The starting design was a 63-residue minibinder, with three strands and its first helix laid against a largely helical site on a UPF0175 family protein from the Cyanobacteriota/Melainabacteria group.

Here is the target: MKITLEIPDQLGLSSSPDELSKQFLLSHALILFKEGKISIGLAKDLAGIHIYDFMQICSKHGIPVINYSAEELESEIEAIRNHQL

And here is the starting binder: MERDFLFQFKDAKNEKEFEKEAKKLKKRIKKALEKVDKKLAESYEAEQFKYGNGFYLFVVIYD

Modelled complex:
């Protein structure tokens, strides 16, 4: 899916469209991840960066990234089968 | 649709303990996936890494 945005000239003076796109995607990924709406894997993919870099940016913004126990992970795996019932 | 998880090994104090704990967790994950679908257990990805002072496992399941 593609979207088109109109940007105020003041915002575009110091950055290329590609750089602005990456900044917008990163900012949106951070917000969605912080609000618990997307996983860290989807968030770093949306931002187009490696997981280490995403974790570094989260740390700078005070966003916690770790919330699983081994038991919670196993429960999520078992839920895959039950989703089909 | 894919699912992903990030896990931190808070009790691992060095790389030796990290390797041991990561191996144990990967075995638990594979066993749990085999109960659901053997194809998932064969296709999932797991990346272990150090970042800062932490030890991590990043897991992706393609369902």
């Amino acid at each position: 899916m593609k979207i088109t945005l109109e940007i105020p000239d003041q915002l575009g003076l110091s950055s290329s469209p590609d750089e602005l796109s990456k900044q917008f995607l990163l900012s949106h990924a951070l917000i969605l991840f912080k609000e618990g709406k997307i996983s860290i894997g989807l968030a770093k993919d949306l931002a187009g960066i490696h997981i280490y870099d995403f974790m570094q940016i989260c740390s700078k913004h005070g966003i916690p990234v770790i919330n699983y126990s081994a038991e919670e992970l196993e429960s999520e795996i078992e839920a895959i089968r039950n989703h089909q019932l | 649709m894919e699912r992903d998880f990030l896990f931190q090994f808070k009790d691992a104090k060095n790389e030796k303990e990290f390797e041991k704990e990561a191996k144990k967790l990967k075995k638990r994950i594979k066993k749990a996936l085999e109960k659901v679908d053997k194809k998932l257990a064969e296709s999932y990805e797991a990346e272990q890494f150090k970042y800062g002072n932490g030890f991590y496992l990043f897991v992706v399941i393609y369902d």

Every structure and binding effect described here was computed, not measured.

The binder's first strand supplied D4, which hydrogen-bonded to the target, and a hydrophobic run of F5, L6 and F7. On the other strands, F49, Y51, Y56 and F58 covered the patch around target I51 and M55. The first helix followed the target from A70 to R81. Each trial changed the incumbent, the best design so far.

## Trial 1: F5M

F5M left predicted binding about the same. On the first strand, methionine touched target Y68, L73 and E76 just as phenylalanine had, so the ring itself seemed dispensable. The starting design stayed.

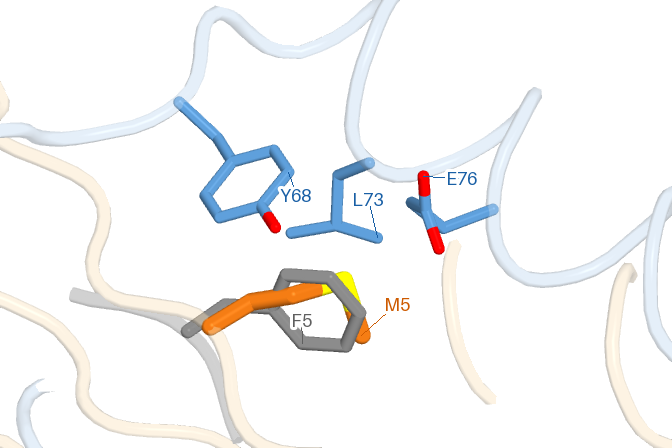
F5M beside target Y68, L73 and E76, with the old side chain gray, the new one orange and target residues blue. Only one of the repeated predictions is pictured each time, with dashes for its possible hydrogen bonds; the text counts only contacts that most of the models share.

## Trial 2: A32V

With A32V, the design was about as likely to bind, by the model. This first-helix position rested against target I77 either way, and the extra bulk brought no evident benefit.

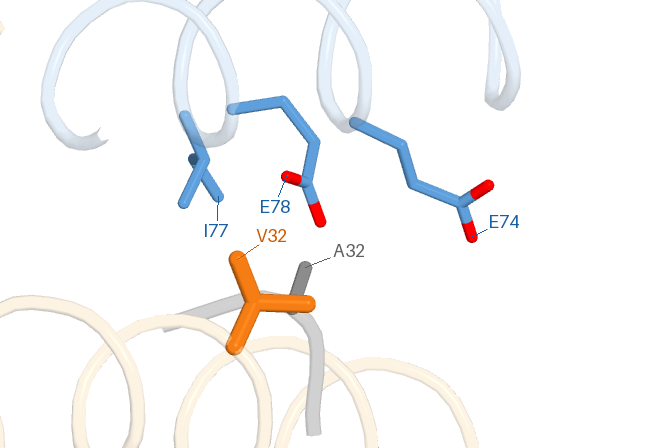
A32V near target E74, I77 and E78.

## Trial 3: L33N/E47Q

Next came L33N/E47Q, and predicted binding held steady. On the helix, N33 traded leucine's contact with target I77 for a hydrogen bond to target R81, perhaps an even exchange. On the second strand, E47 had only grazed the target, and Q47 made no lasting contact.

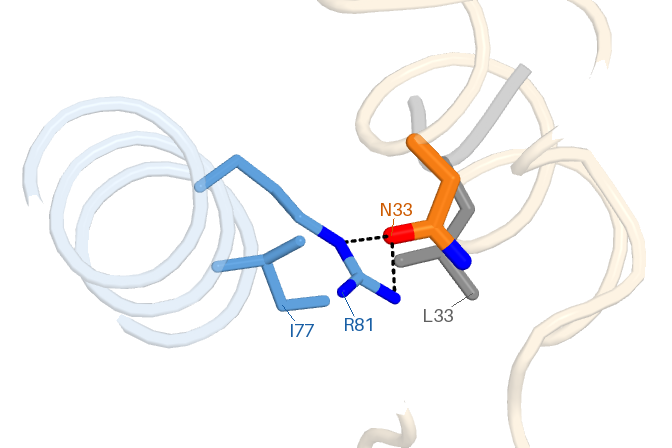
L33N with target I77 and R81.

## Trial 4: D4E/Y56F

D4E/Y56F was predicted to diminish binding. Binder D4 had hydrogen-bonded to target S39 and the backbone of G41, while Y56, on the third strand, lay against target M55 and I66. The variant could not be placed reliably. Glutamate's extra length may have spoiled those bonds, but the lost tyrosine hydroxyl could also have mattered.

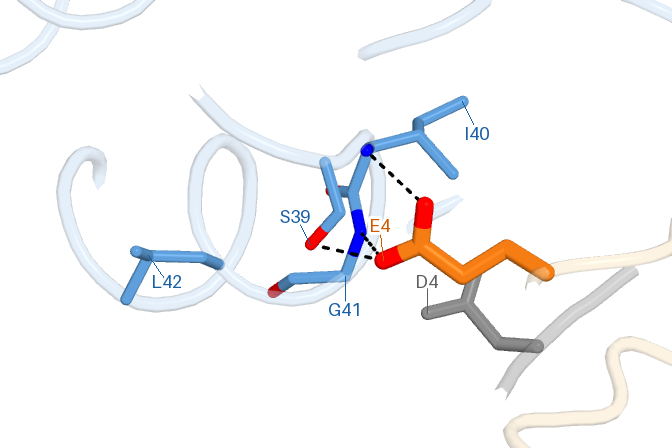
D4E beside target S39, I40, G41 and L42.

## Trial 5: D4Y

D4Y alone made the design less likely to bind, by the model. Again, no dependable arrangement emerged. Both replacements were longer than aspartate, suggesting that the site at target S39 and G41 suited a short hydrogen-bond acceptor.

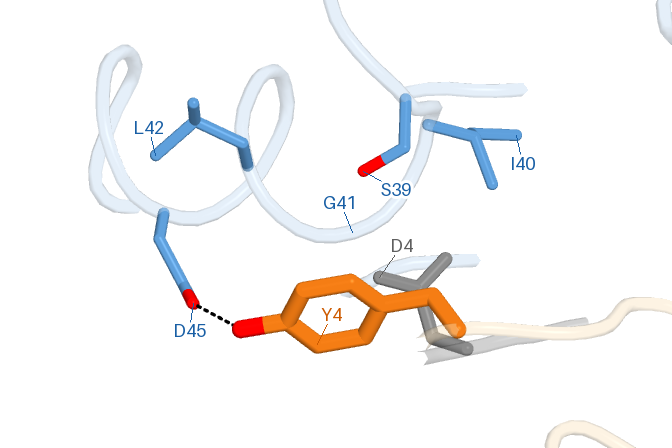
D4Y near target S39, G41 and D45.

## Trial 6: F49W/Y56K

F49W/Y56K made little difference to predicted binding. On the second strand, tryptophan covered target I51, Y52 and M55, as phenylalanine had. Binder K56 kept contact with target M55, lost I66 and hydrogen-bonded to N67. Lysine's hydrocarbon stem may have partly stood in for the ring.

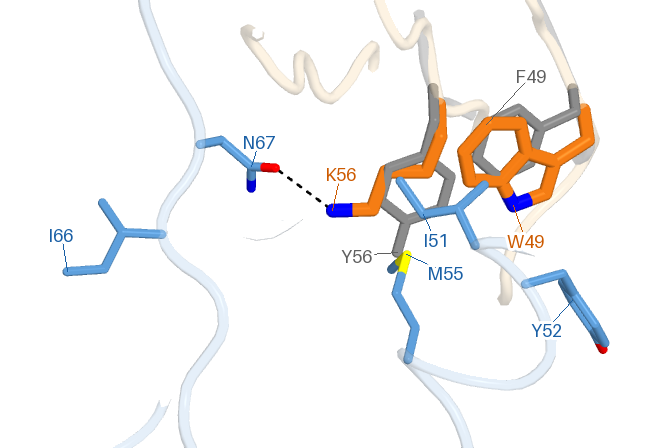
F49W/Y56K among target I51, Y52, M55, I66 and N67.

## Trial 7: Y44F

Predicted binding was essentially unchanged by Y44F. Neither side chain at this binder loop position touched the target steadily, so the hydroxyl probably had little to offer the interface.

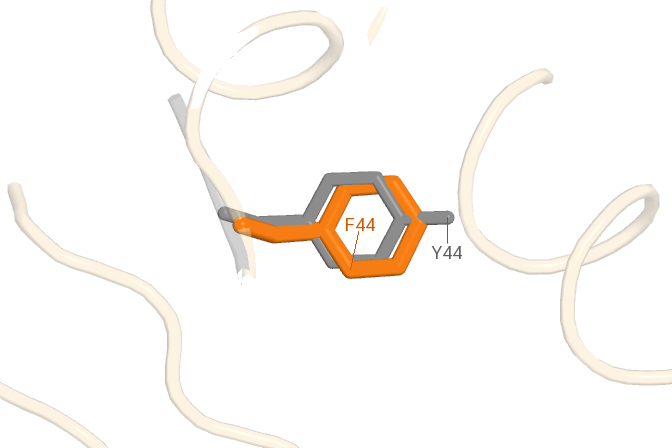
Y44F, with no target residue close enough to draw.

## Trial 8: R28L/L33F

Together, R28L/L33F were predicted to diminish binding. On the first helix, R28 had formed salt bridges with target E71 and E74, and L33 had touched target I77. The variant's placement was uncertain. Leucine cannot form salt bridges, and phenylalanine may have crowded its site; either could have been responsible.

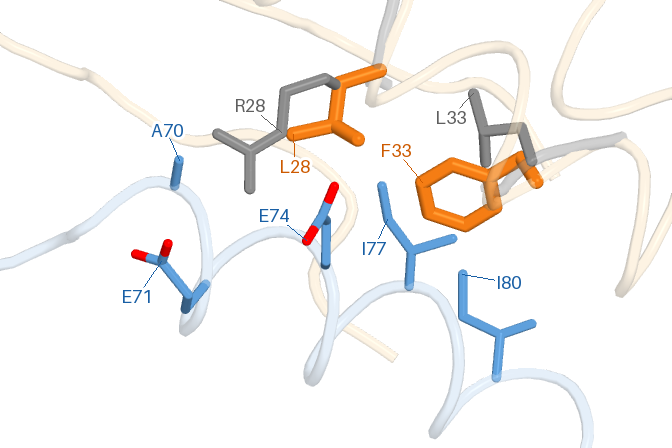
R28L/L33F laid onto the earlier design's pose, near target E71, E74 and I77.

## Trial 9: L6E

By the model, the L6E variant was less likely to bind. This first-strand leucine had nestled among target I40, M55 and I66, and with glutamate no convincing complex emerged. The likely cost was burying a charge among hydrophobic side chains. The starting design was still the incumbent.

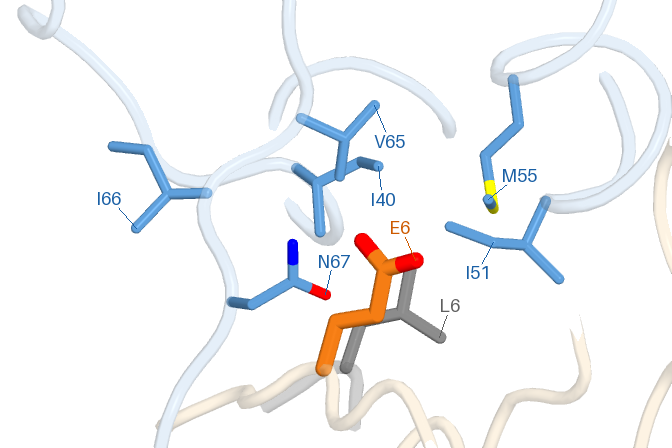
L6E among target I40, M55 and I66.

## Trial 10: F7V/Y56W

F7V/Y56W was predicted to boost binding and became the incumbent. Binder position 7 kept its contact with target Y68 and exchanged S69 for L73, a more natural partner for a hydrophobic side chain. Binder position 56 stayed on target M55, with its larger ring meeting N67 in place of I66. A better fit at either site could explain the gain, since neither change was tried alone.

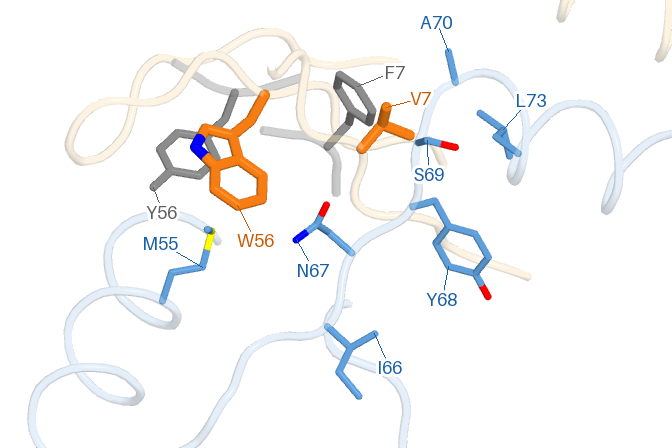
F7V/Y56W with target M55, I66, N67, Y68, S69 and L73.

## Trial 11: R28Y

Adding R28Y made the design more likely to bind, by the model, and it too was carried forward. Arginine had by then kept only its salt bridge to target E74. Tyrosine lay against target E74 and I77 and hydrogen-bonded to E78, while binder L25 gained contact with target L73 and E74. A ring with a polar tip apparently suited this partly hydrophobic, partly acidic surface.

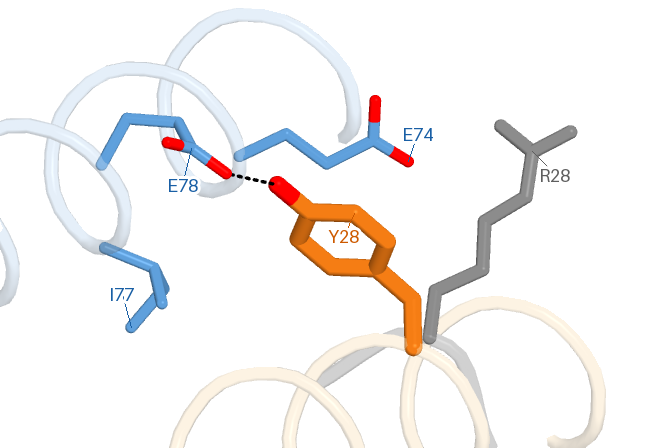
R28Y beside target E74, I77 and E78.

## Trial 12: F5H/V7F

F5H/V7F was predicted to diminish binding sharply. Binder F5 and V7 had both touched target Y68 and L73, and the variant had no reliable placement. Polar histidine was a plausible culprit, since hydrophobic methionine had been tolerated there, but restoring the bulky F7 may also have contributed.

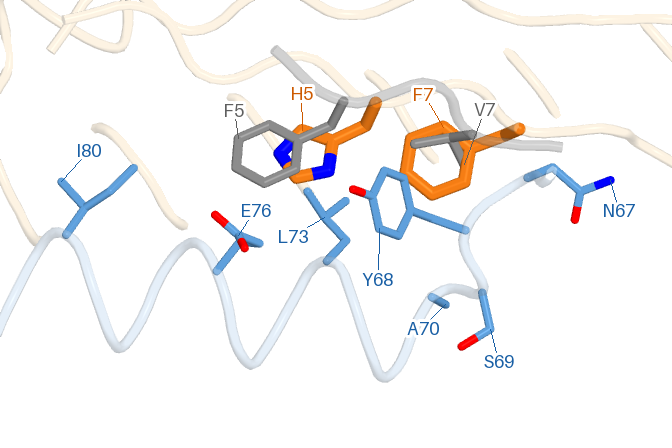
F5H/V7F near target Y68, L73 and E76.

## Trial 13: Y28R/G54K

With Y28R/G54K, the design was less likely to bind, by the model. Arginine regained the salt bridge to target E74 but gave up tyrosine's contacts with I77 and E78. Binder position 54, on the third strand, made no steady target contact before or after, so suspicion fell mainly on the reversal.

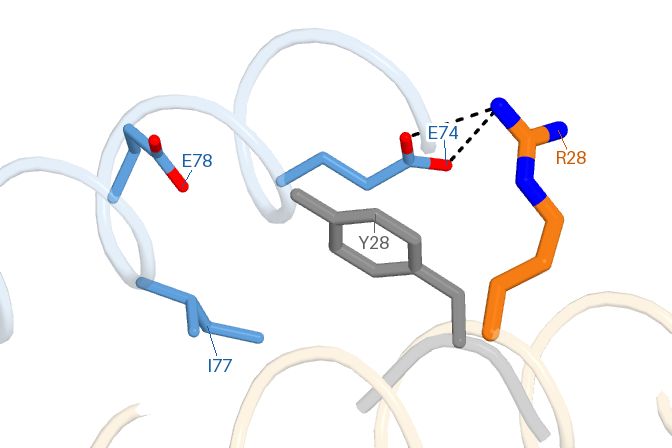
Y28R with target E74, I77 and E78.

## Trial 14: K10P/Y28R

K10P/Y28R was also predicted to diminish binding. In a binder loop, K10 had only brushed target N67, and proline made no lasting contact. Binder R28 again offered just the bridge to target E74. The proline's own effect was unresolved, but both reversals agreed with the gain from R28Y alone.

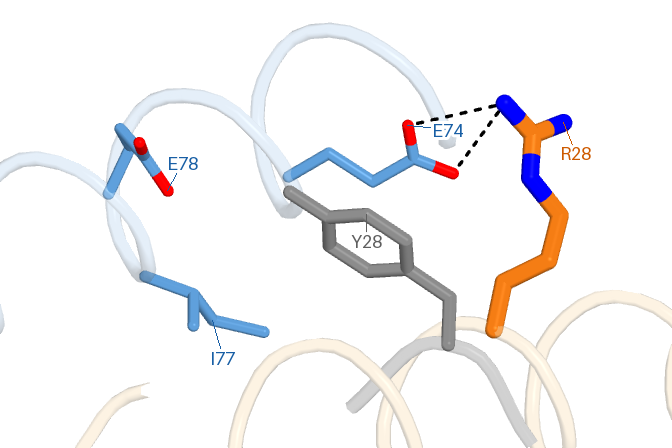
Y28R shown against target E74, I77 and E78.

## Trial 15: L25P

L25P left the design far less likely to bind, by the model. Leucine had pressed against target A70, L73 and E74, which proline scarcely reached. Proline also lacks the backbone hydrogen that a helix uses for bonding, so it may have disturbed the binder's first helix as well.

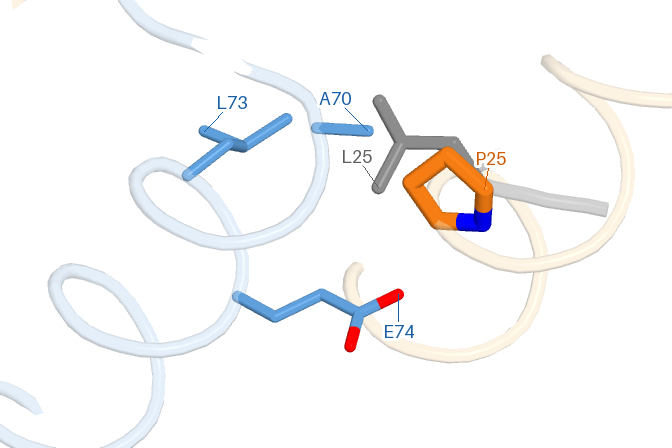
L25P near target A70, L73 and E74.

## Trial 16: R3L

On the first strand, R3L was predicted to diminish binding. Both side chains touched target I80, so the contacts did not explain the loss. Arginine had paired with target E76 in the starting design, and a looser attraction may still have helped.

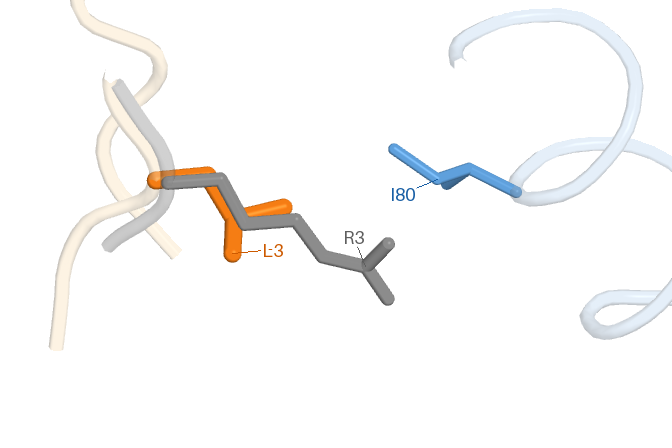
R3L beside target I80.

## Trial 17: I29V/A32Q

After I29V/A32Q, predicted binding was much as before. On the helix, V29 kept contact with target L73 and added I77. Binder Q32 reached target I77 and hydrogen-bonded to R81, both of which alanine had only skimmed. However, binder Y28 lost its contact with target I77, possibly cancelling those gains. The incumbent stayed.

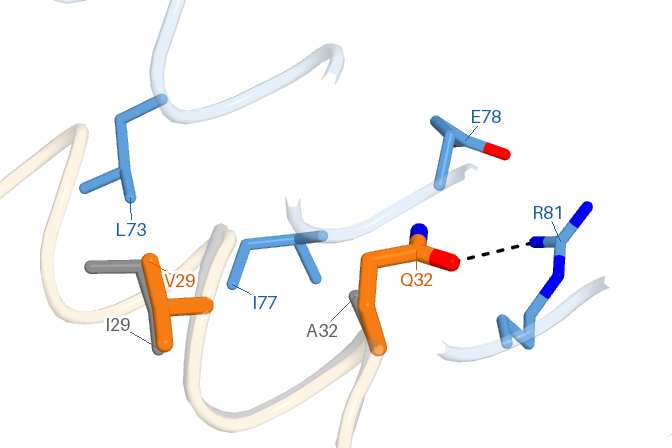
I29V/A32Q among target L73, I77, E78 and R81.

## Trial 18: A32E/F49Q

A32E/F49Q was predicted to diminish binding greatly, and the variant could not be positioned with confidence. Binder A32 had hardly touched the target, whereas F49 had covered target I51, Y52 and M55. Losing that ring seemed the likelier cause, though the new charge could not be ruled out.

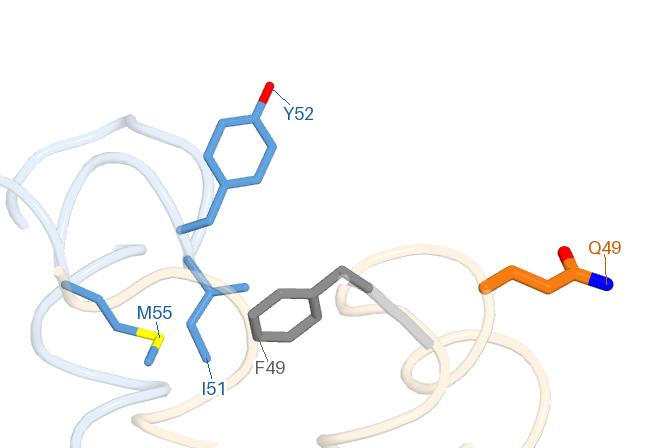
F49Q laid onto the earlier design's pose, beside target I51, Y52 and M55.

## The resulting design

The best design was the incumbent from trial 11, carrying F7V/R28Y/Y56W. By the model, it was far more likely to bind than the starting design, and its interface was predicted with confidence.

Here is its sequence: MERDFLVQFKDAKNEKEFEKEAKKLKKYIKKALEKVDKKLAESYEAEQFKYGNGFWLFVVIYD

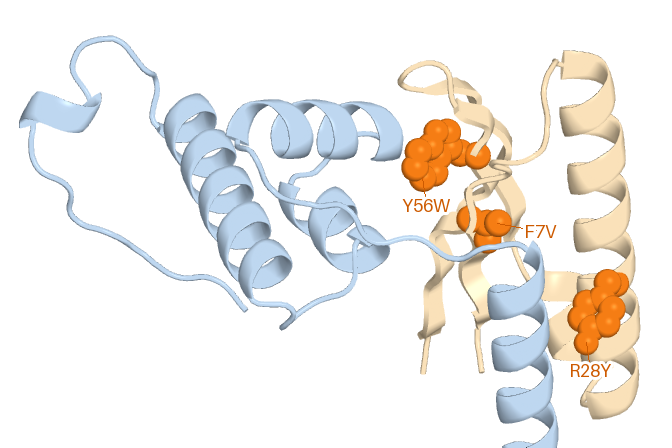
The whole final complex, with the target pale blue, the binder pale orange and the side chains changed by F7V/R28Y/Y56W as orange spheres.

So what did this target want from a binder? On the first strand, the predictions favored arginine at position 3, a short aspartate at 4 for target S39 and G41, and hydrophobic side chains at 5, 6 and 7. The backbones of binder L6 and Q8 also hydrogen-bonded to the backbone of target Y68.

Around target I51 and M55, the favored design used aromatic rings at binder positions 49, 51, 56 and 58, although 51 and 58 were never varied, and W56 earned its place only jointly with V7. On the first helix, the predictions favored leucine at 25 and tyrosine at 28, the one gain traced to a single change. Extra hydrogen bonds to target R81, each arriving in a double change, brought no net benefit.

The predictions argued against longer side chains at binder position 4, a negative charge at 6 and proline at 25. More tentatively, because these came in pairs, they argued against polar replacements for the binder's F5 and F49.